Side-chain substitutions in a minibinder against a GyrI-like protein

The target was a GyrI-like domain-containing protein from Pseudomonadota: MPMSAIERKVLEKEQPILFIRRRLSFADLQRTMGECFGALYGHGQAAGLAIAGLPVARFVSTGPGLWTVDFVMPLAASAESNGEMQMGVLPSGPVAFAVHHGAYDSLSETNAAIEGWIETNGFAVGGPPWESYVTSPGETPDPADWRTEVFWPLKS

The starting design was a 67-residue minibinder: MSEAEKKELVAYVLKASEEEAEEFMEELKENGIKLFFSFFGPPGVTIDNPEKEKIFLEILEKYRKRQ

Folding the sequences together gives this model.
Amino acid sequence: MPMSAIERKVLEKEQPILFIRRRLSFADLQRTMGECFGALYGHGQAAGLAIAGLPVARFVSTGPGLWTVDFVMPLAASAESNGEMQMGVLPSGPVAFAVHHGAYDSLSETNAAIEGWIETNGFAVGGPPWESYVTSPGETPDPADWRTEVFWPLKS
Amino acid sequence: MSEAEKKELVAYVLKASEEEAEEFMEELKENGIKLFFSFFGPPGVTIDNPEKEKIFLEILEKYRKRQ
Repeated sequence: MPMSAIERKVLEKEQPILFIRRRLSFADLQRTMGECFGALYGHGQAAGLAIAGLPVARFVSTGPGLWTVDFVMPLAASAESNGEMQMGVLPSGPVAFAVHHGAYDSLSETNAAIEGWIETNGFAVGGPPWESYVTSPGETPDPADWRTEVFWPLKS
Repeated sequence: MSEAEKKELVAYVLKASEEEAEEFMEELKENGIKLFFSFFGPPGVTIDNPEKEKIFLEILEKYRKRQ
């Protein structure tokens, strides 16, 4: 199974984050991610921030031509914005949720399955979805053991 | 064409100019063909019948040739 069962769940608390928002072409997305995550985690280390996890990506909009994407560093507590790095949250409330198993070549299919599930079950998308990369490739060398948590906010 | 080849060609067209990618996505949408995205992996497409597959491949070839 390339993914867990899809479930509706309620996130009880907002997740503090620091993030960089970029408006990018599809071509530039792949080129930019290392720079943005590097800058975020480098700043978090240098400033002694309470880093709460591995990277998150949030798709704010995926319109034709240009995408608005957040490169996200989770924090244990709020921190000050710093230049292009903005303080914010991942929202609380109801989400459609699944865990993608394995390498990223079928991750778009997991997102498609969740979106279809939302429609089939009579829910509506309530905000930008995000992906939480809960395994480190360095610590988890076999891609078959990689796990990505995928969250789609639902309208209340 | 295999699913992997479809994904590769979609990614190739989307990596063209912003304007080309926009036109491609709009033409797919006009024909009821939806792309699905993830942050790291290639975009995917869901085709639910042979007639849509023919249209998809025609659109894909049209934009591939522009490159």

The site comprised helical residues of the target, including F26, M33 and S108, strand residues such as F59, W67 and Y133, and the loops around P64 and D105. The binder laid a loop, from K34 to G44, across this surface, while its first helix met target F26 and its second met target P64. Every structure and binding outcome described here was computed, and none was measured.

The first design carried E22R, in the binder's second helix, where the glutamate had rested against target P64. The prediction was a better binder, and this became the running best. Arginine kept the proline contact. Its long side chain may have covered the ring well, but the contacts did not explain the gain.

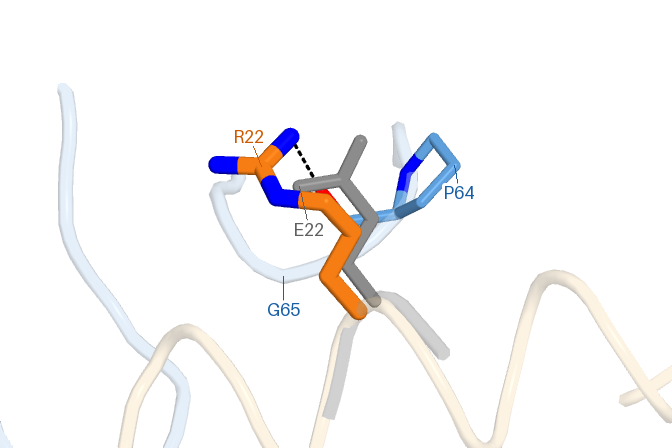
E22R beside target P64 and G65, with the old side chain in gray, the new one in orange and target residues in blue. The close-ups each come from a single predicted structure, whose polar contacts are dashed; only those that persist from model to model count as bonds in the text.

L14I and R22K were then made together, replacing binder residues that touched target F26 and P64, respectively. The variant was predicted to lose much of its affinity, and no reliable complex emerged. Isoleucine branches close to the backbone and lysine lacks arginine's flat guanidinium group, so either could have altered the fit.

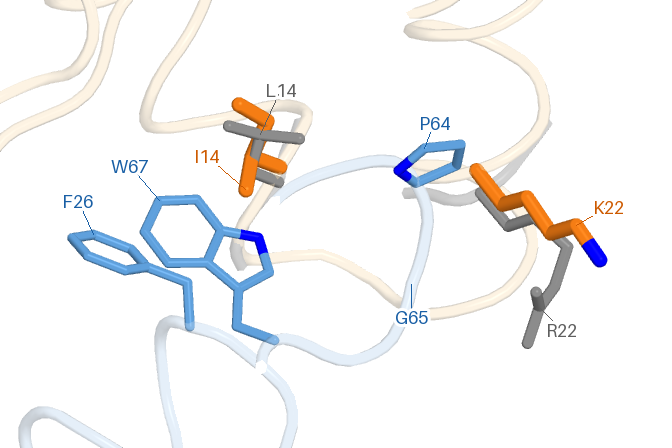
L14I and R22K with target F26, P64, G65 and W67.

F37L changed a binder loop residue that lay against target T62 and W67 and made a backbone hydrogen bond to N111. In a word, the predicted result was worse, and by a wide margin. Leucine touched target F59 and W67 but lost T62 and the N111 bond, and binder S38 lost a hydrogen bond to the backbone of target S108. New contacts elsewhere did not compensate, suggesting that the flat ring had helped seat the loop.

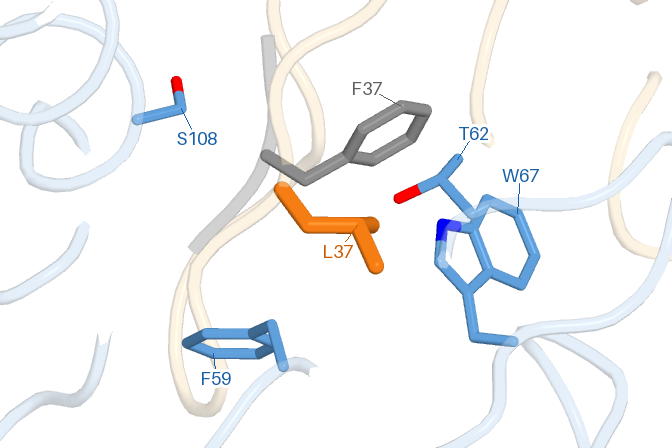
F37L with target F59, T62, W67 and S108.

F37Y added a hydroxyl to the same binder ring beside target T62 and W67. The binder bearing it was predicted to engage the target less tightly than the running best. Tyrosine preserved the phenylalanine's contacts, although the S38 hydrogen bond again disappeared. The hydroxyl may have been awkward to accommodate in this largely nonpolar setting.

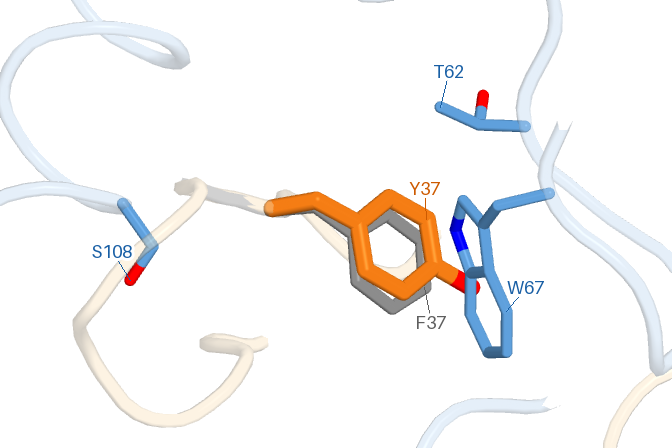
F37Y with target T62, W67 and S108.

G44Q placed a side chain on a binder loop glycine whose backbone hydrogen-bonded to target S108. After this substitution, the modelled binder held on far more loosely than the running best, with no dependable pose. Glycine allows close approach and unusual backbone angles, and glutamine may have denied the loop either.

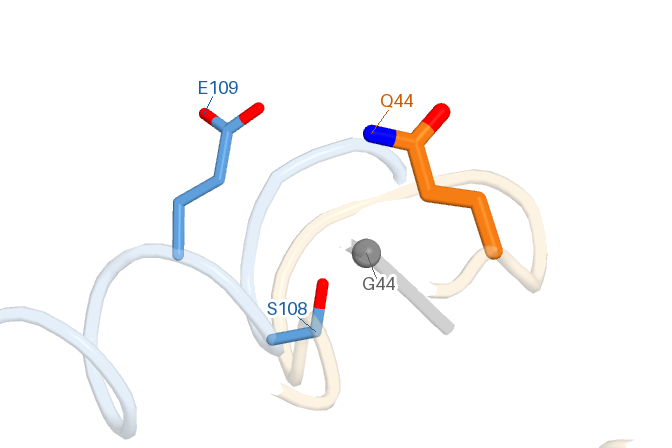
G44Q laid onto the earlier design's pose, near target S108 and E109.

The next design combined R22L, at the contact with target P64, and F37V, at the contact with T62 and W67. The computed outcome was a much worse binder. Leucine still reached P64, while valine touched target F26 and W67 but lost T62 and the N111 bond. Binder E18 and S38 also lost contacts. Given F37L, removal of the ring was a plausible cause, though it was not isolated here.

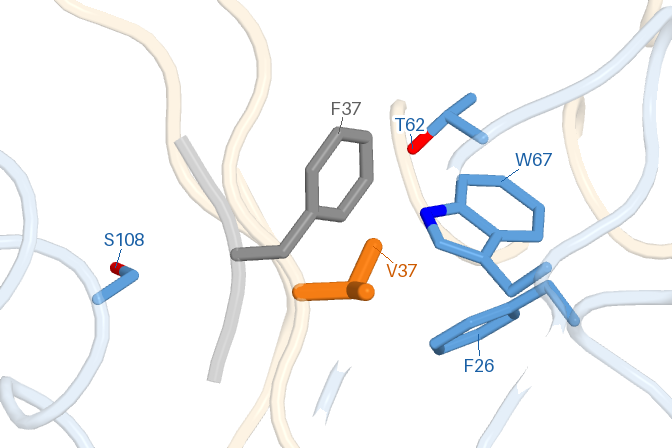
F37V with target F26, T62, W67 and S108.

M25Q replaced a methionine in the binder's second helix that lay against target P64 and W67. The variant was predicted to gain affinity and became the running best, retaining E22R. Glutamine stayed on P64 and formed hydrogen bonds to the backbone of target T62 and G65, probably satisfying polar groups that methionine could not. The S38 hydrogen bond vanished here too, so its loss alone was unlikely to explain the earlier setbacks.

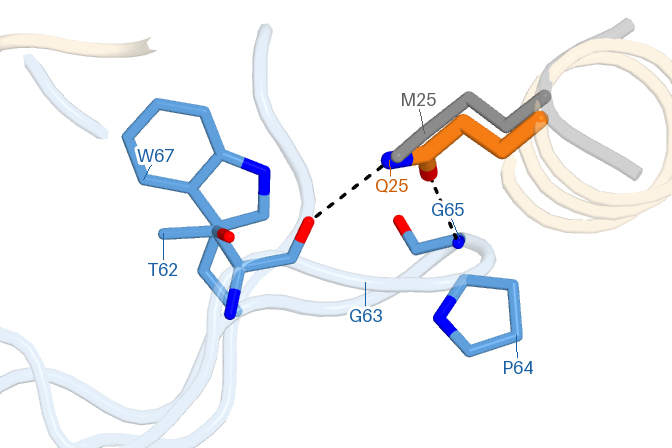
M25Q with the target loop from T62 to G65, and W67.

A11V and R22A altered a binder alanine that only grazed target F26 and the arginine on target P64. Summed up in a word, the prediction was neutral, and neither was kept. Valine made fuller contact with F26, alanine still touched P64, and binder K15 reached target Q30. Either arginine was dispensable in this background or the two changes offset each other.

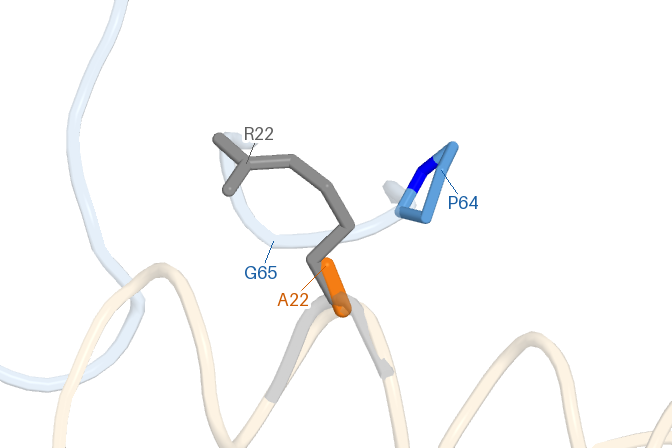
R22A beside target P64 and G65.

L14K and E18K introduced lysines where the binder had touched target F26 and, through E18, G65 and L66. The binder bearing both was expected to engage the target far less tightly than the running best, and its placement was uncertain. A charge against the F26 ring could have been costly, as could the charge reversal at position 18.

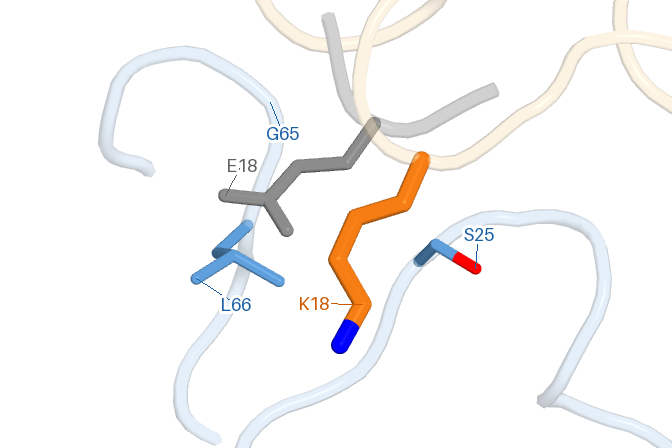
E18K with target S25, G65 and L66.

A11G removed the binder methyl group at the edge of target F26. After it, the binder was predicted to hold on about as tightly as the running best, which was retained. Glycine remained only marginally in contact, suggesting that the methyl had contributed little.

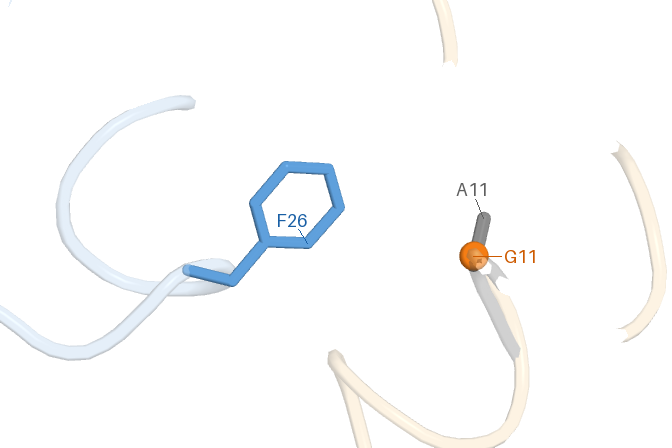
A11G beside target F26.

P42A replaced a binder loop proline that rested on target D105 and hydrogen-bonded through its backbone to S108. The prediction was a far worse binder, without a credible docked arrangement. Proline restricts the backbone, and it may have held this turn in the shape needed to meet S108.

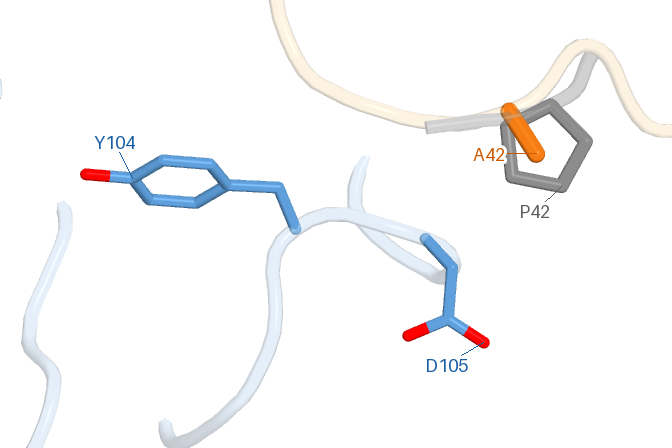
P42A with target Y104 and D105.

F39W enlarged the binder residue lodged in a pocket of target L29, M33, F37, A57, F59, V69, F71 and Y133, with its backbone hydrogen-bonded to E131. The variant was predicted to lose a great deal of affinity, and no trustworthy complex was obtained. The indole was probably too large for so enclosed a space.

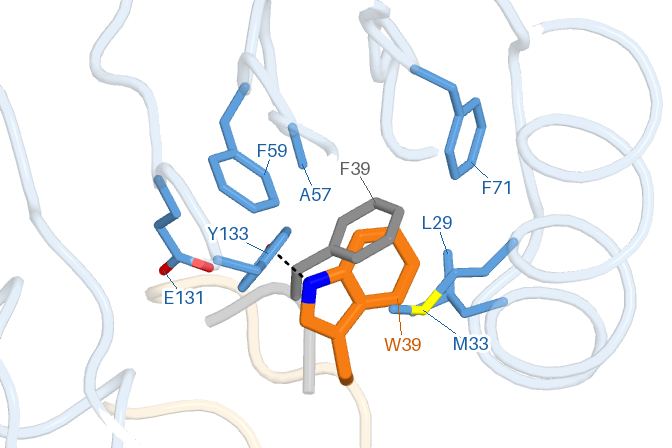
F39W with pocket residues of the target, including M33, F59, F71 and Y133.

F36L exchanged the binder ring lying on target S108 and A112 for a branched aliphatic group. The one-word prediction was worse, and greatly so, with the binding pose left unresolved. A flat ring may have covered these small helical residues in a way that leucine could not.

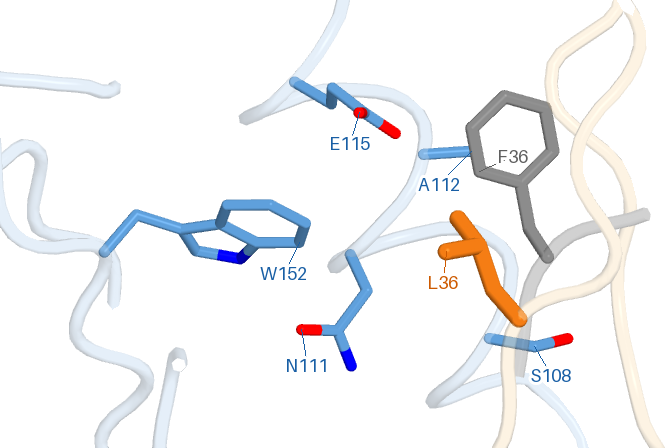
F36L with target S108, N111, A112, E115 and W152.

F39R replaced the binder phenylalanine in the pocket around target M33, F59 and F71. The binder bearing it was computed to engage the target much less tightly than the running best and had no convincing pose. Although target E131 was nearby, burying a charge among hydrophobic side chains was probably too costly.

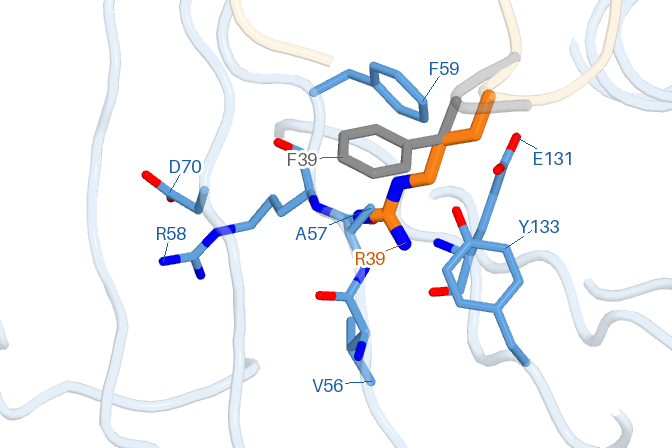
F39R laid onto the earlier design's pose, near target A57, F59, E131 and Y133.

F37W put a larger ring at the binder position touching target T62 and W67. After this substitution, the binder was predicted to hold on far more loosely than the running best. Tryptophan kept both contacts and the backbone bond to N111, so the contacts offered no explanation, although its bulk may have strained the fit.

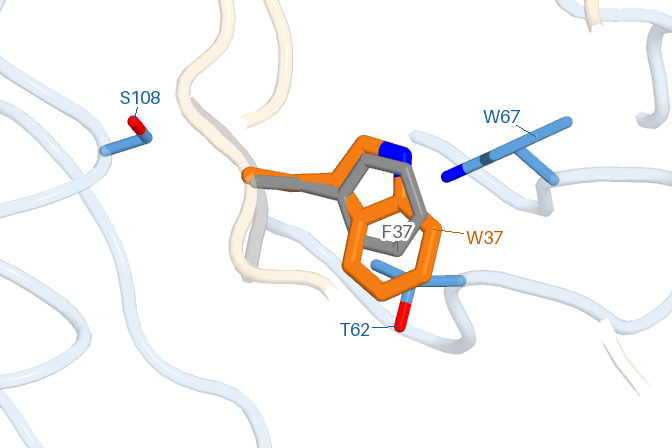
F37W with target T62, W67 and S108.

F37M put a flexible chain in place of that same binder ring on target T62 and W67. The modelled result was a worse binder. Methionine kept these contacts and the N111 bond and also reached target F59, while binder Q25 gained a hydrogen bond to W67. Extra contacts thus did not ensure improvement, and phenylalanine's particular size and shape seemed to matter.

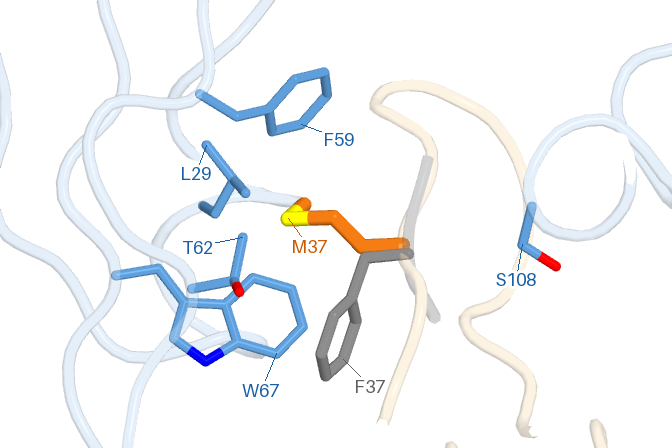
F37M with target L29, F59, T62, W67 and S108.

L14D and F40Y changed the binder leucine on target F26 and the loop phenylalanine against target M33, Y104 and Y133. The variant was predicted to lose affinity heavily and could not be placed reliably. Both substitutions added polarity at hydrophobic contacts, and either might have been responsible.

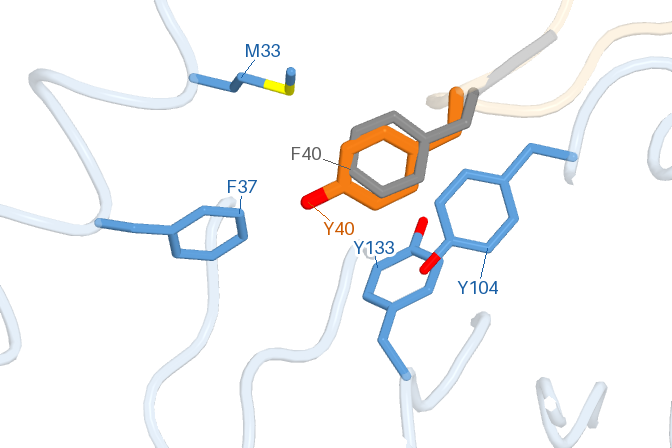
F40Y with target M33, F37, Y104 and Y133.

K15I replaced a lysine in the binder's first helix that lay along target F26 and A27. In a word, the computed outcome was worse, by a large margin. Isoleucine touched the same residues, leaving the loss unexplained by contacts, though branching near the backbone may have suited this helix poorly.

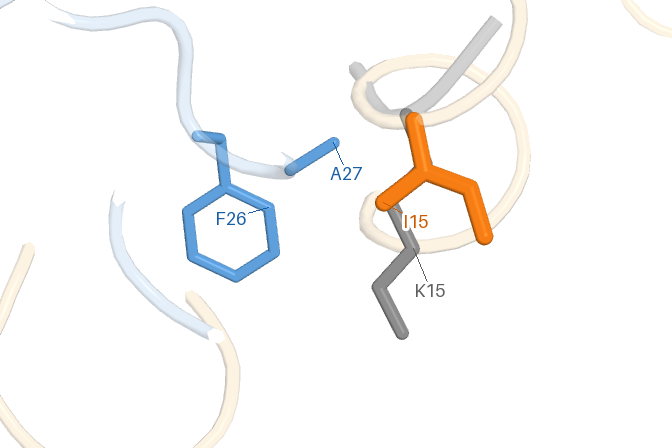
K15I with target F26 and A27.

K15A and F39L shortened the binder lysine on target F26 and A27 and the phenylalanine in the hydrophobic pocket. The binder bearing both was predicted to engage the target more tightly than the running best, and replaced it. Alanine only brushed F26 and A27. Leucine gave up target F59 and V69 but kept the rest of the pocket and the E131 bond. Binder A21 gained contact with target W67 and binder F37 with target F26, while binder S38 lost contact with S108. The smaller side chains may have let the binder settle differently, but neither could be credited alone.

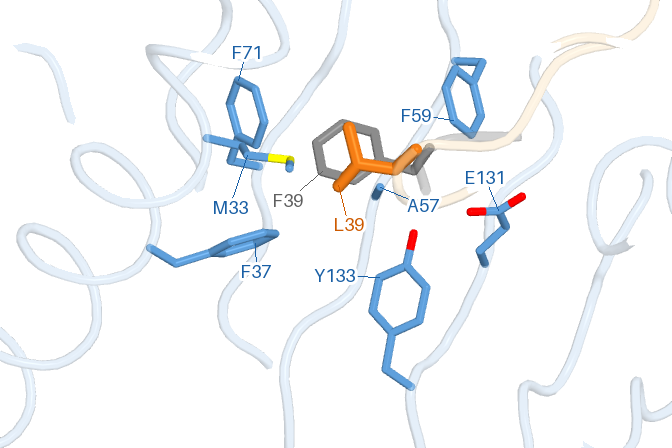
F39L with target M33, F37, A57, F59, F71, E131 and Y133.

This design was the best overall. It carried K15A, E22R, M25Q and F39L, had a confidently modelled interface, and was predicted to bind far better than the start.

Its sequence was: MSEAEKKELVAYVLAASEEEAREFQEELKENGIKLFFSLFGPPGVTIDNPEKEKIFLEILEKYRKRQ

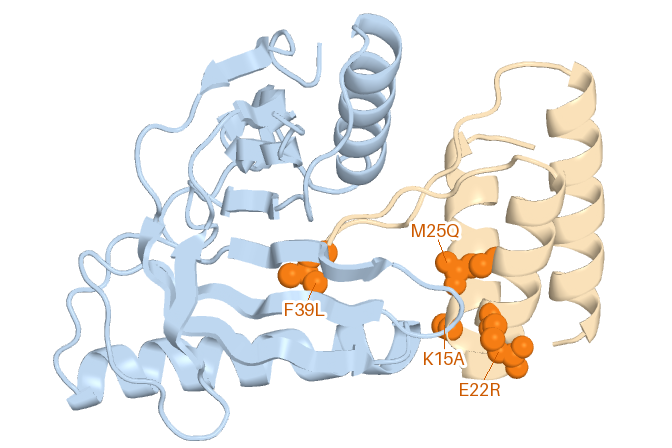
The final complex, with the target in pale blue, the binder in pale orange and the side chains that differ from the start as orange spheres.

For this target, the predictions favored a binder loop with closely fitted hydrophobic side chains. Binder position 39 accommodated phenylalanine or, alongside K15A, leucine in the pocket around target M33 and F71, whereas tryptophan and arginine were to be avoided. Phenylalanine was preferred at binder position 36, on the target helix, and at 37, against target W67, where every alternative fared worse. Binder P42 and G44 were best kept, probably to present the backbone to target S108. Binder L14 and F40 also seemed prudent to retain, although they were only changed in combination with other residues.

On the binder's helices, the predictions favored glutamine at position 25, where it could hydrogen-bond to the backbone of the target loop. Arginine was preferred to glutamate at 22, without proving essential. Position 11 appeared tolerant of small residues, and position 15 suited lysine or, alongside F39L, alanine, but not isoleucine. Overall, the models favored hydrophobic groups of matching size in the recesses and a polar partner for exposed target backbone over added bulk or buried charge.